Side-chain swaps in a nanobody against UPF0102 protein COB46_09095

The target was UPF0102 protein COB46_09095 from Rhodospirillaceae bacterium: MTVSGRAKTSTKKRAQQRGRWAEVLARTMLKLKGHKILAKNYKTKVGEIDIITRKNNVIGFVEVKARRSEREAAEAISQHQKSRIERTAEHFMVHQPEHQNCDMRFDVALVTGPVSIHILYDAWRP

The starting nanobody, numbered sequentially along its chain, was: EVQLVESGGGVVQPGGSLRLSCVASRIFLSRGLMAWYRQTPGNQRDWLATINRDMPLGYADSVKGRFTVSRDNAKNTVYLQMNSLRPEDTALYYCRDMLGRYWGQGTLVTVSS

A model of the two together, with the target as the first chain:
């Protein structure tokens, strides 16, 4: 009797673990760099943002990229994904009147290993 | 490059009105999230009003009911109508593209008794 069903889920579990771990590492690193976490997995009808932060008068809208290597992590975020993030950030700002005086910045957290993380501030401008 | 140019500032007596304009190049305001700010010497810029492609989104309490933000898509221009001006409204006024984080150079408004 084979147990082939268990083998089918192994790769999905590893990818899911990398994603959860990457988001935890990114939030931890952002906190260590002095950012306040305003939201995690902020979802709207138009899109989702992984992490929203504030440091001084800047709101950071952070996309977490979890890859197995830095070569894979160098892939650009598609224009479609950028547009969805931008519209979602606009919704956040509209519904957060206490933050209207803040700048908006779009960042990327590149996670390529257990302690290998780089925050790319101002990764694109619309 | 993107440029934002404010105009319409000047000297006015208390209670008077002015209309500021912000003309954009290299971007279309119909897609933009635009805001007006003002700054007095020695202080940070203060947010006043925000408008998206459809409608005004909000006003600072200090200007609610006196200032109105609007736009004219045909002229790629955003306006700030300022009524019932007070000496406290004296400042350098800026428009801003919020998503791209572009500032204009500002236009000076002086309200003097």
């Amino acid at each position: 009797m084979t147990v082939s069903g268990r083998a089918k889920t192994s790769t999905k579990k590893r990818a899911q673990q990398r994603g959860r771990w990457a988001e935890v590492l990114a939030r931890t690193m952002l906190k260590l760099k002095g950012h306040k976490i305003l939201a995690k997995n902020y979802k709207t009808k138009v899109g989702e943002i992984d992490i929203i932060t504030r440091k001084n008068n800047v709101i950071g809208f952070v996309e977490v990229k979890a890859r197995r290597s830095e070569r894979e992590a160098a892939e650009a975020i598609s224009q479609h994904q950028k547009s969805r993030i931008e519209r979602t950030a606009e919704h956040f700002m509209v519904h957060q009147p206490e933050h209207q005086n803040c700048d908006m910045r779009f960042d990327v957290a590149l996670v390529t290993g257990p302690v290998s993380i780089h925050i790319l501030y101002d990764a694109w401008r619309p | 490059e993107v440029q934002l140019v404010e105009s319409g500032g000047g000297v006015v007596q208390p209670g008077g009105s002015l209309r500021l304009s912000c003309v954009a190049s290299r971007i279309f305001l119909s897609r933009g999230l635009m805001a007006w700010y003002r700054q007095t010497p020695g202080n940070q810029r203060d947010w006043l009003a925000t408008i998206n492609r459809d409608m005004p989104l909000g006003y600072a309490d200090s200007v609610k009911g006196r200032f109105t933000v609007s736009r004219d898509n045909a002229k790629n221009t955003v306006y700030l109508q300022m009524n019932s001006l007070r000496p406290e409204d004296t400042a350098l006024y800026y428009c801003r593209d919020m998503l791209g984080r572009y500032w204009g150079q500002g236009t000076l408004v002086t309200v003097s008794s």

All complexes here were modeled, and every binding outcome is a prediction drawn from them rather than a measurement.

1. The first round swapped L33I and R101K into the starting nanobody. In CDR1, L33 grazed target E90. In CDR3, R101 hydrogen-bonded to the target's M104 backbone, formed a salt bridge with its D122 and lay near its like-charged R125. The variant was predicted to lose affinity, so the start remained the parent, the best design so far. The variant could not be placed reliably on the target, leaving the loss unexplained.

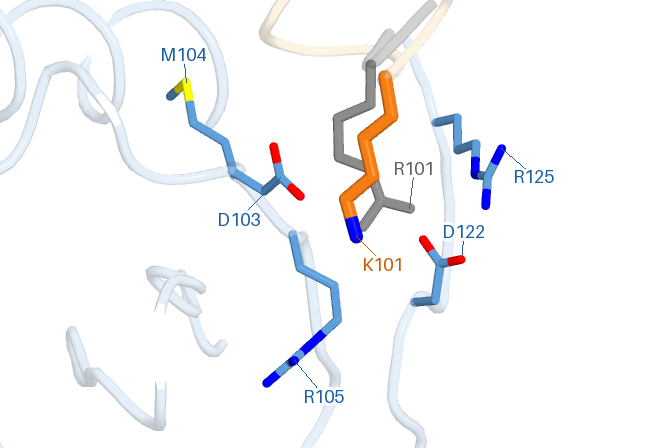
R101K near target M104, D122 and R125, with the old side chain gray, the new one orange and target residues blue. Throughout, dashed lines are the polar contacts of just the one model drawn; a bond that most other predictions lack is treated as absent in the text.

2. P56I replaced a CDR2 proline that had no lasting target contact. Predicted binding was greatly enhanced, and this became the parent. I56 settled against target V94, which binder L57 left, while binder R53 and D54 reached target R87, the latter through a salt bridge. Replacing the rigid proline probably let the loop reseat along the target helix.

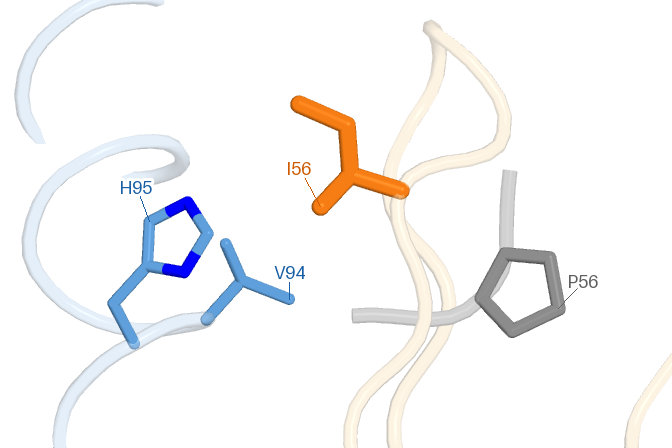
P56I near target V94 and H95, with the old binder laid onto the new pose.

3. G100R changed a CDR3 glycine that brushed target R125. Modeled binding surpassed the parent's, and the swap was kept. R100 only grazed target P126, while binder M98 gained contact with target Q100. Such light contacts explain little, though replacing glycine may have steadied the loop.

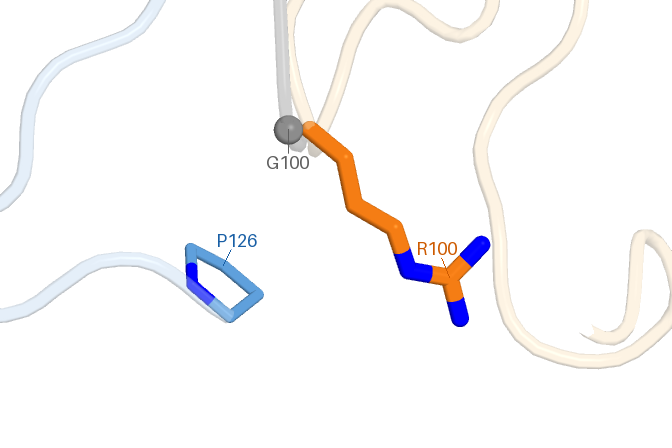
G100R beside target P126.

4. This round combined R53A and R101W. In CDR2, R53 lay against target R87 and formed a salt bridge with target E90; R101 paired with target D122 and touched target R125. The variant was predicted to lose much affinity and was dropped. A53 made only a backbone hydrogen bond to E90, and W101 met target D103 and M104. Both salt bridges were gone, a plausible cost that this pair could not assign to either swap.

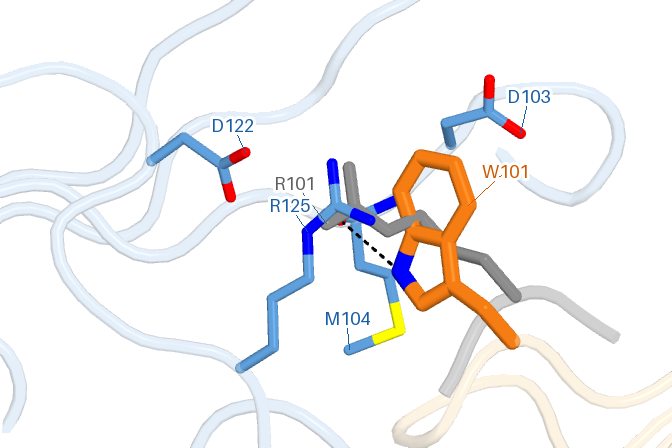
R101W among target D103, M104, D122 and R125.

5. Next came T50H and R101D. In CDR2, T50 touched target V94 and hydrogen-bonded to target Q100, while R101 still paired with target D122. Computed binding was preserved, and the parent stayed. H50 kept both partners, but D101 lost the salt bridge and sat near the like-charged target D103. Either R101 mattered little or new contacts, including those of binder L33 and N52 with target V94, compensated.

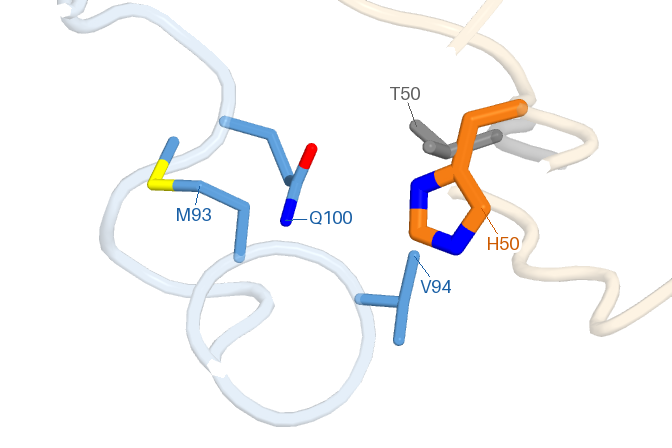
T50H near target M93, V94 and Q100.

6. I56D and L57T changed neighbors in CDR2. I56 rested on target V94 and H95, and L57 skimmed V94. Predicted binding exceeded the parent's, and both swaps were carried forward. D56 and T57 still touched V94, T57 only lightly. Binder W47 gained a hydrogen bond to target Q100, and binder R101 regained one to the target M104 backbone. Position 56 apparently did not need a hydrophobic side chain, supporting the idea that losing proline was what had counted earlier.

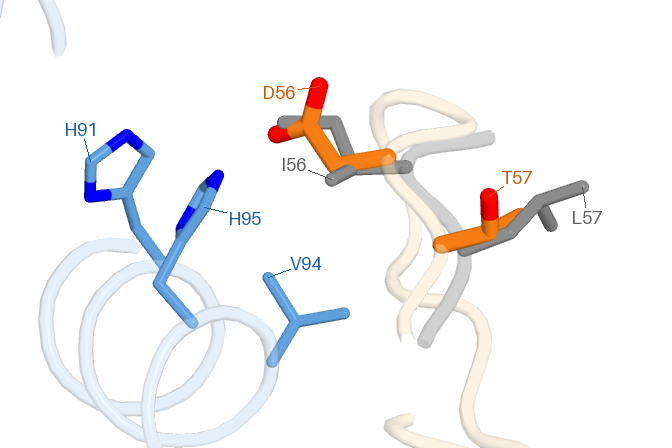
I56D and L57T near target H91, V94 and H95.

7. G32K replaced a CDR1 glycine in faint contact with target E90. The variant was expected to lose affinity sharply and was discarded. K32 found no stable partner despite the nearby acid, and binder W47 and M98 lost interactions with target Q100. A long, charged side chain may have disturbed the loop, but the contacts did not clearly explain so large a loss.

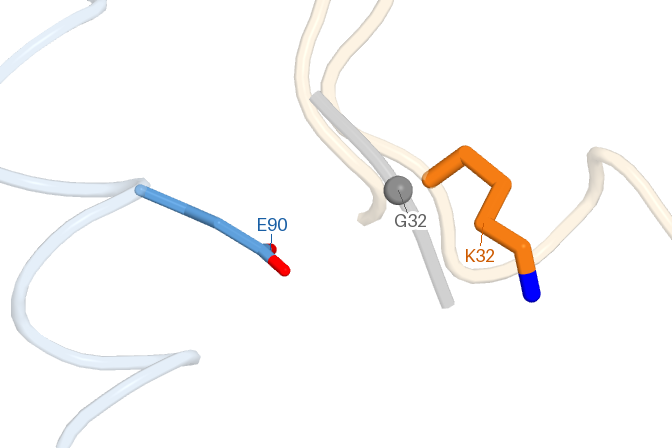
G32K near target E90.

8. This round paired N52I with L99F. In CDR2, N52 touched target E90; in CDR3, L99 lay against target E86, F106 and P126. Modeled binding held level, so neither swap was kept. I52 extended to target H91 and V94, and F99 added target E90 and M104. Contacts lost by binder D56, M98 and R100 may have offset the extra buried surface.

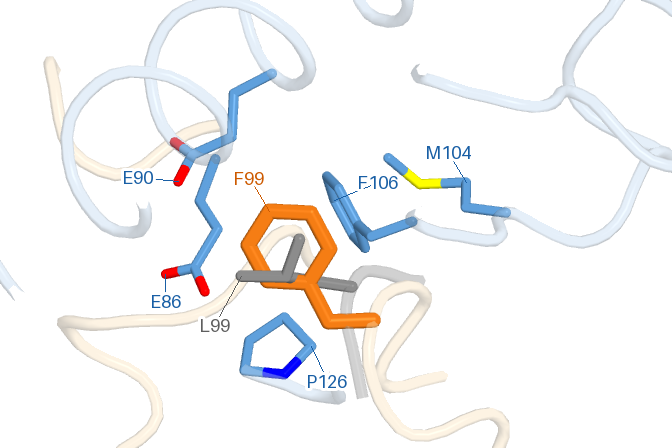
L99F among target E86, E90, M104, F106 and P126.

9. M98K and R101S both altered CDR3. M98 leaned on target Q100, and R101 hydrogen-bonded to the target M104 backbone near target R125. Predicted binding resembled that of the parent, which was retained. K98 hydrogen-bonded to the target Q100 backbone, while S101 made no persistent contact. The arginine seemed dispensable, perhaps because repulsion from R125 offset its hydrogen bond.

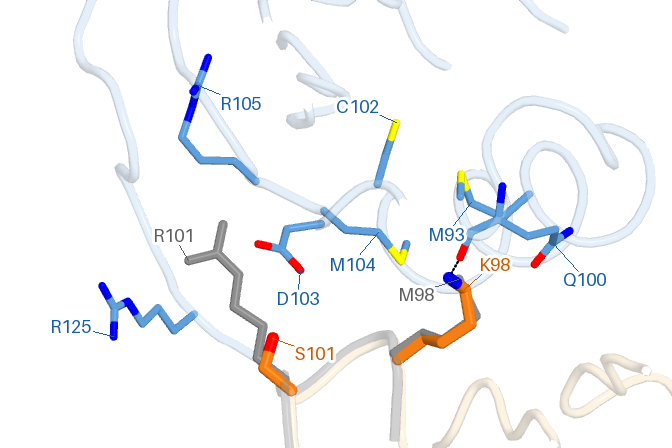
M98K and R101S near target Q100, D103, M104 and R125.

10. R31Y and R96W exchanged arginines for aromatics. In CDR1, R31 grazed target E90; in CDR3, R96 formed a salt bridge with target D103. The variant was predicted to lose affinity and was set aside. Y31 remained marginal, and W96 held no target residue. The broken salt bridge was the likelier cause, although neither swap was tested alone.

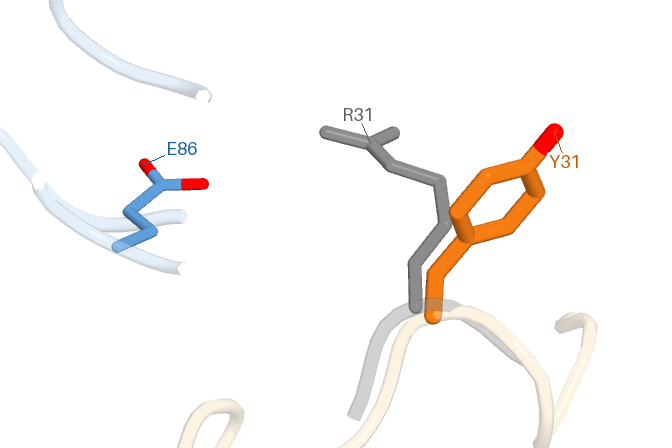
R31Y near target E86.

11. N52I was tried by itself, replacing the asparagine against target E90. Computed binding was maintained, and the parent stayed. I52 again reached target H91 and V94, while binder D56 traded V94 for a hydrogen bond to target H95. The added hydrophobic contact seemed to redistribute the packing without improving it.

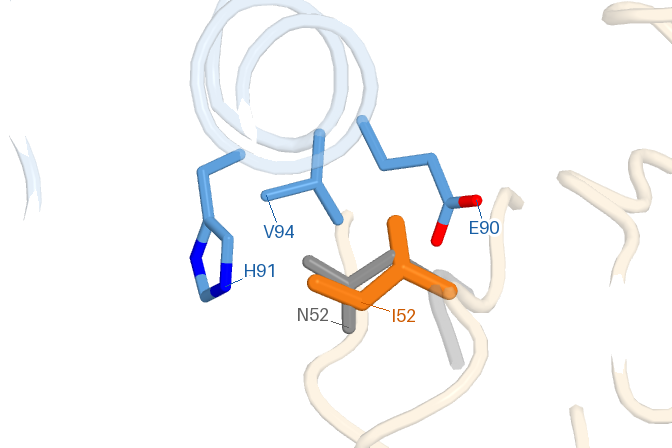
N52I beside target E90, H91 and V94.

12. M98Q and R101D changed the residues touching target Q100 and the target M104 backbone, respectively. Predicted binding matched the parent's, and neither was adopted. Q98 hydrogen-bonded to target Q100 as binder W47 lost its own bond there, possibly an even exchange. D101 again sat near target D103 without apparent penalty, suggesting that positive charge was unnecessary here.

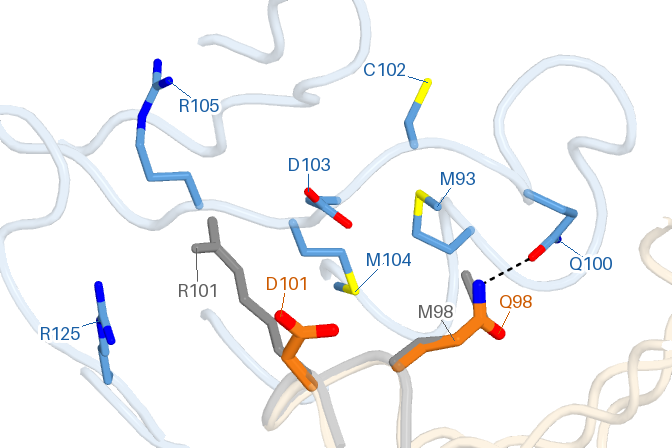
M98Q and R101D near target Q100, D103, M104 and R125.

13. R53K shortened the side chain that lay against target R87 and formed a salt bridge with target E90. The variant was predicted to lose a great deal of affinity and was dropped. K53 remained beside the positive R87 but lost the bridge. Arginine's broad, flat guanidinium group can stack on another arginine while pairing with an acid, which lysine does poorly. This also made R53A the likelier culprit in round 4.

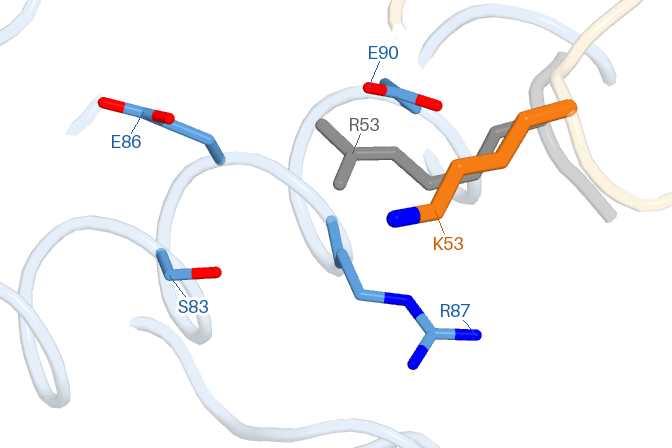
R53K near target S83, E86, R87 and E90.

14. L33T replaced a leucine that by now touched target E90, M93 and M104. Modeled binding was unchanged, and the parent stood. T33 gave up both methionines but hydrogen-bonded to E90 through side chain and backbone. The polar gains probably balanced the lost hydrophobic contact.

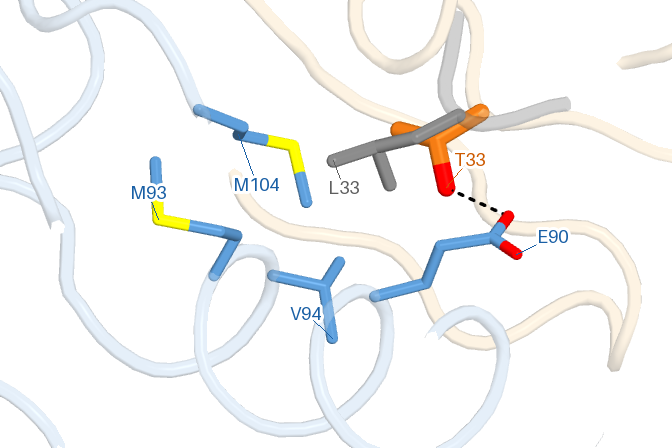
L33T near target E90, M93, V94 and M104.

15. G32T and L33A changed CDR1 together. G32 brushed target E90, and L33 contacted target E90, M93 and M104. Predicted binding surpassed the parent's, and both swaps were kept. T32 remained peripheral, A33 touched E90 and made a backbone hydrogen bond to it, and binder L99 also reached E90. A small residue at 33 may have let the loop approach the helix, but T33 had made similar contacts without a gain, so the credit belonged to the pair.

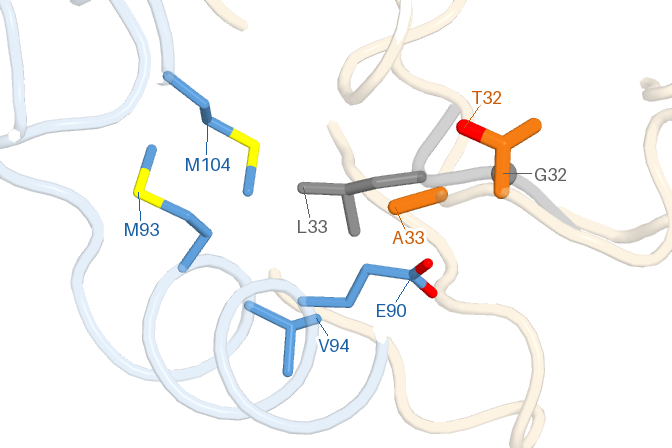
L33A and G32T near target E90, M93, V94 and M104.

16. N52H put a ring in place of the asparagine against target E90. The variant was predicted to lose affinity heavily and was discarded. H52 touched target E90 and V94, but binder R53 lost its packing and backbone hydrogen bond with E90. The rigid ring probably displaced this neighbor, whereas isoleucine had left those contacts intact.

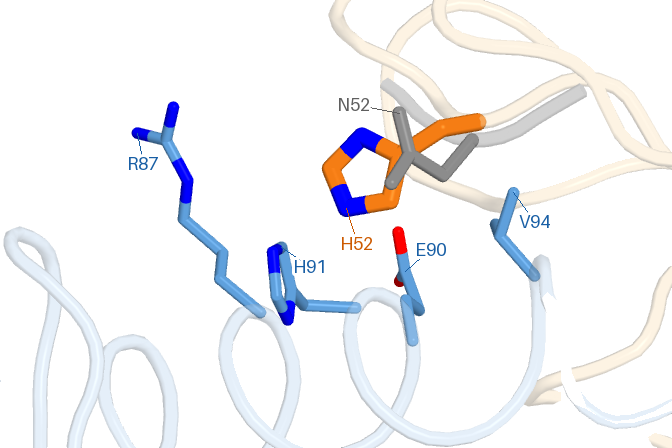
N52H among target R87, E90, H91 and V94.

The best design came from round 15 and carried G32T, L33A, P56D, L57T and G100R. Its interface was modeled confidently, and it was predicted to bind far better than the start: EVQLVESGGGVVQPGGSLRLSCVASRIFLSRTAMAWYRQTPGNQRDWLATINRDMDTGYADSVKGRFTVSRDNAKNTVYLQMNSLRPEDTALYYCRDMLRRYWGQGTLVTVSS

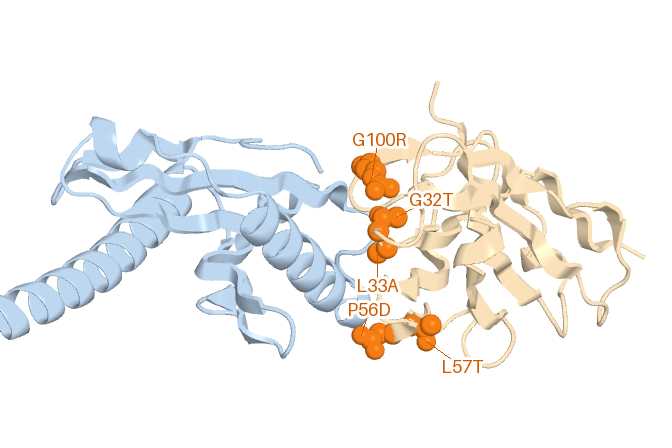
The final complex, with the target pale blue, the binder pale orange and side chains differing from the start as orange spheres.

The predictions favored a binder anchored on the target helix bearing R87, E90 and V94. Binder position 53 needed arginine to engage R87 and E90, supported by acidic D54 against R87 and by A33 and N52 against E90. Binder T50 and D56 covered target V94, while framework Y37 and W47 held the target loop around Q100. In CDR3, the models favored keeping R96 opposite target D103 and a hydrophobic residue at 99 against target M104, F106 and P126, with arginine preferred to glycine at 100. Binder positions 98 and 101 appeared tolerant of polar and charged replacements. The predictions argued against proline at 56, lysine at 32 or 53, histidine at 52 and, less certainly, alanine at 53 or tryptophan at 96.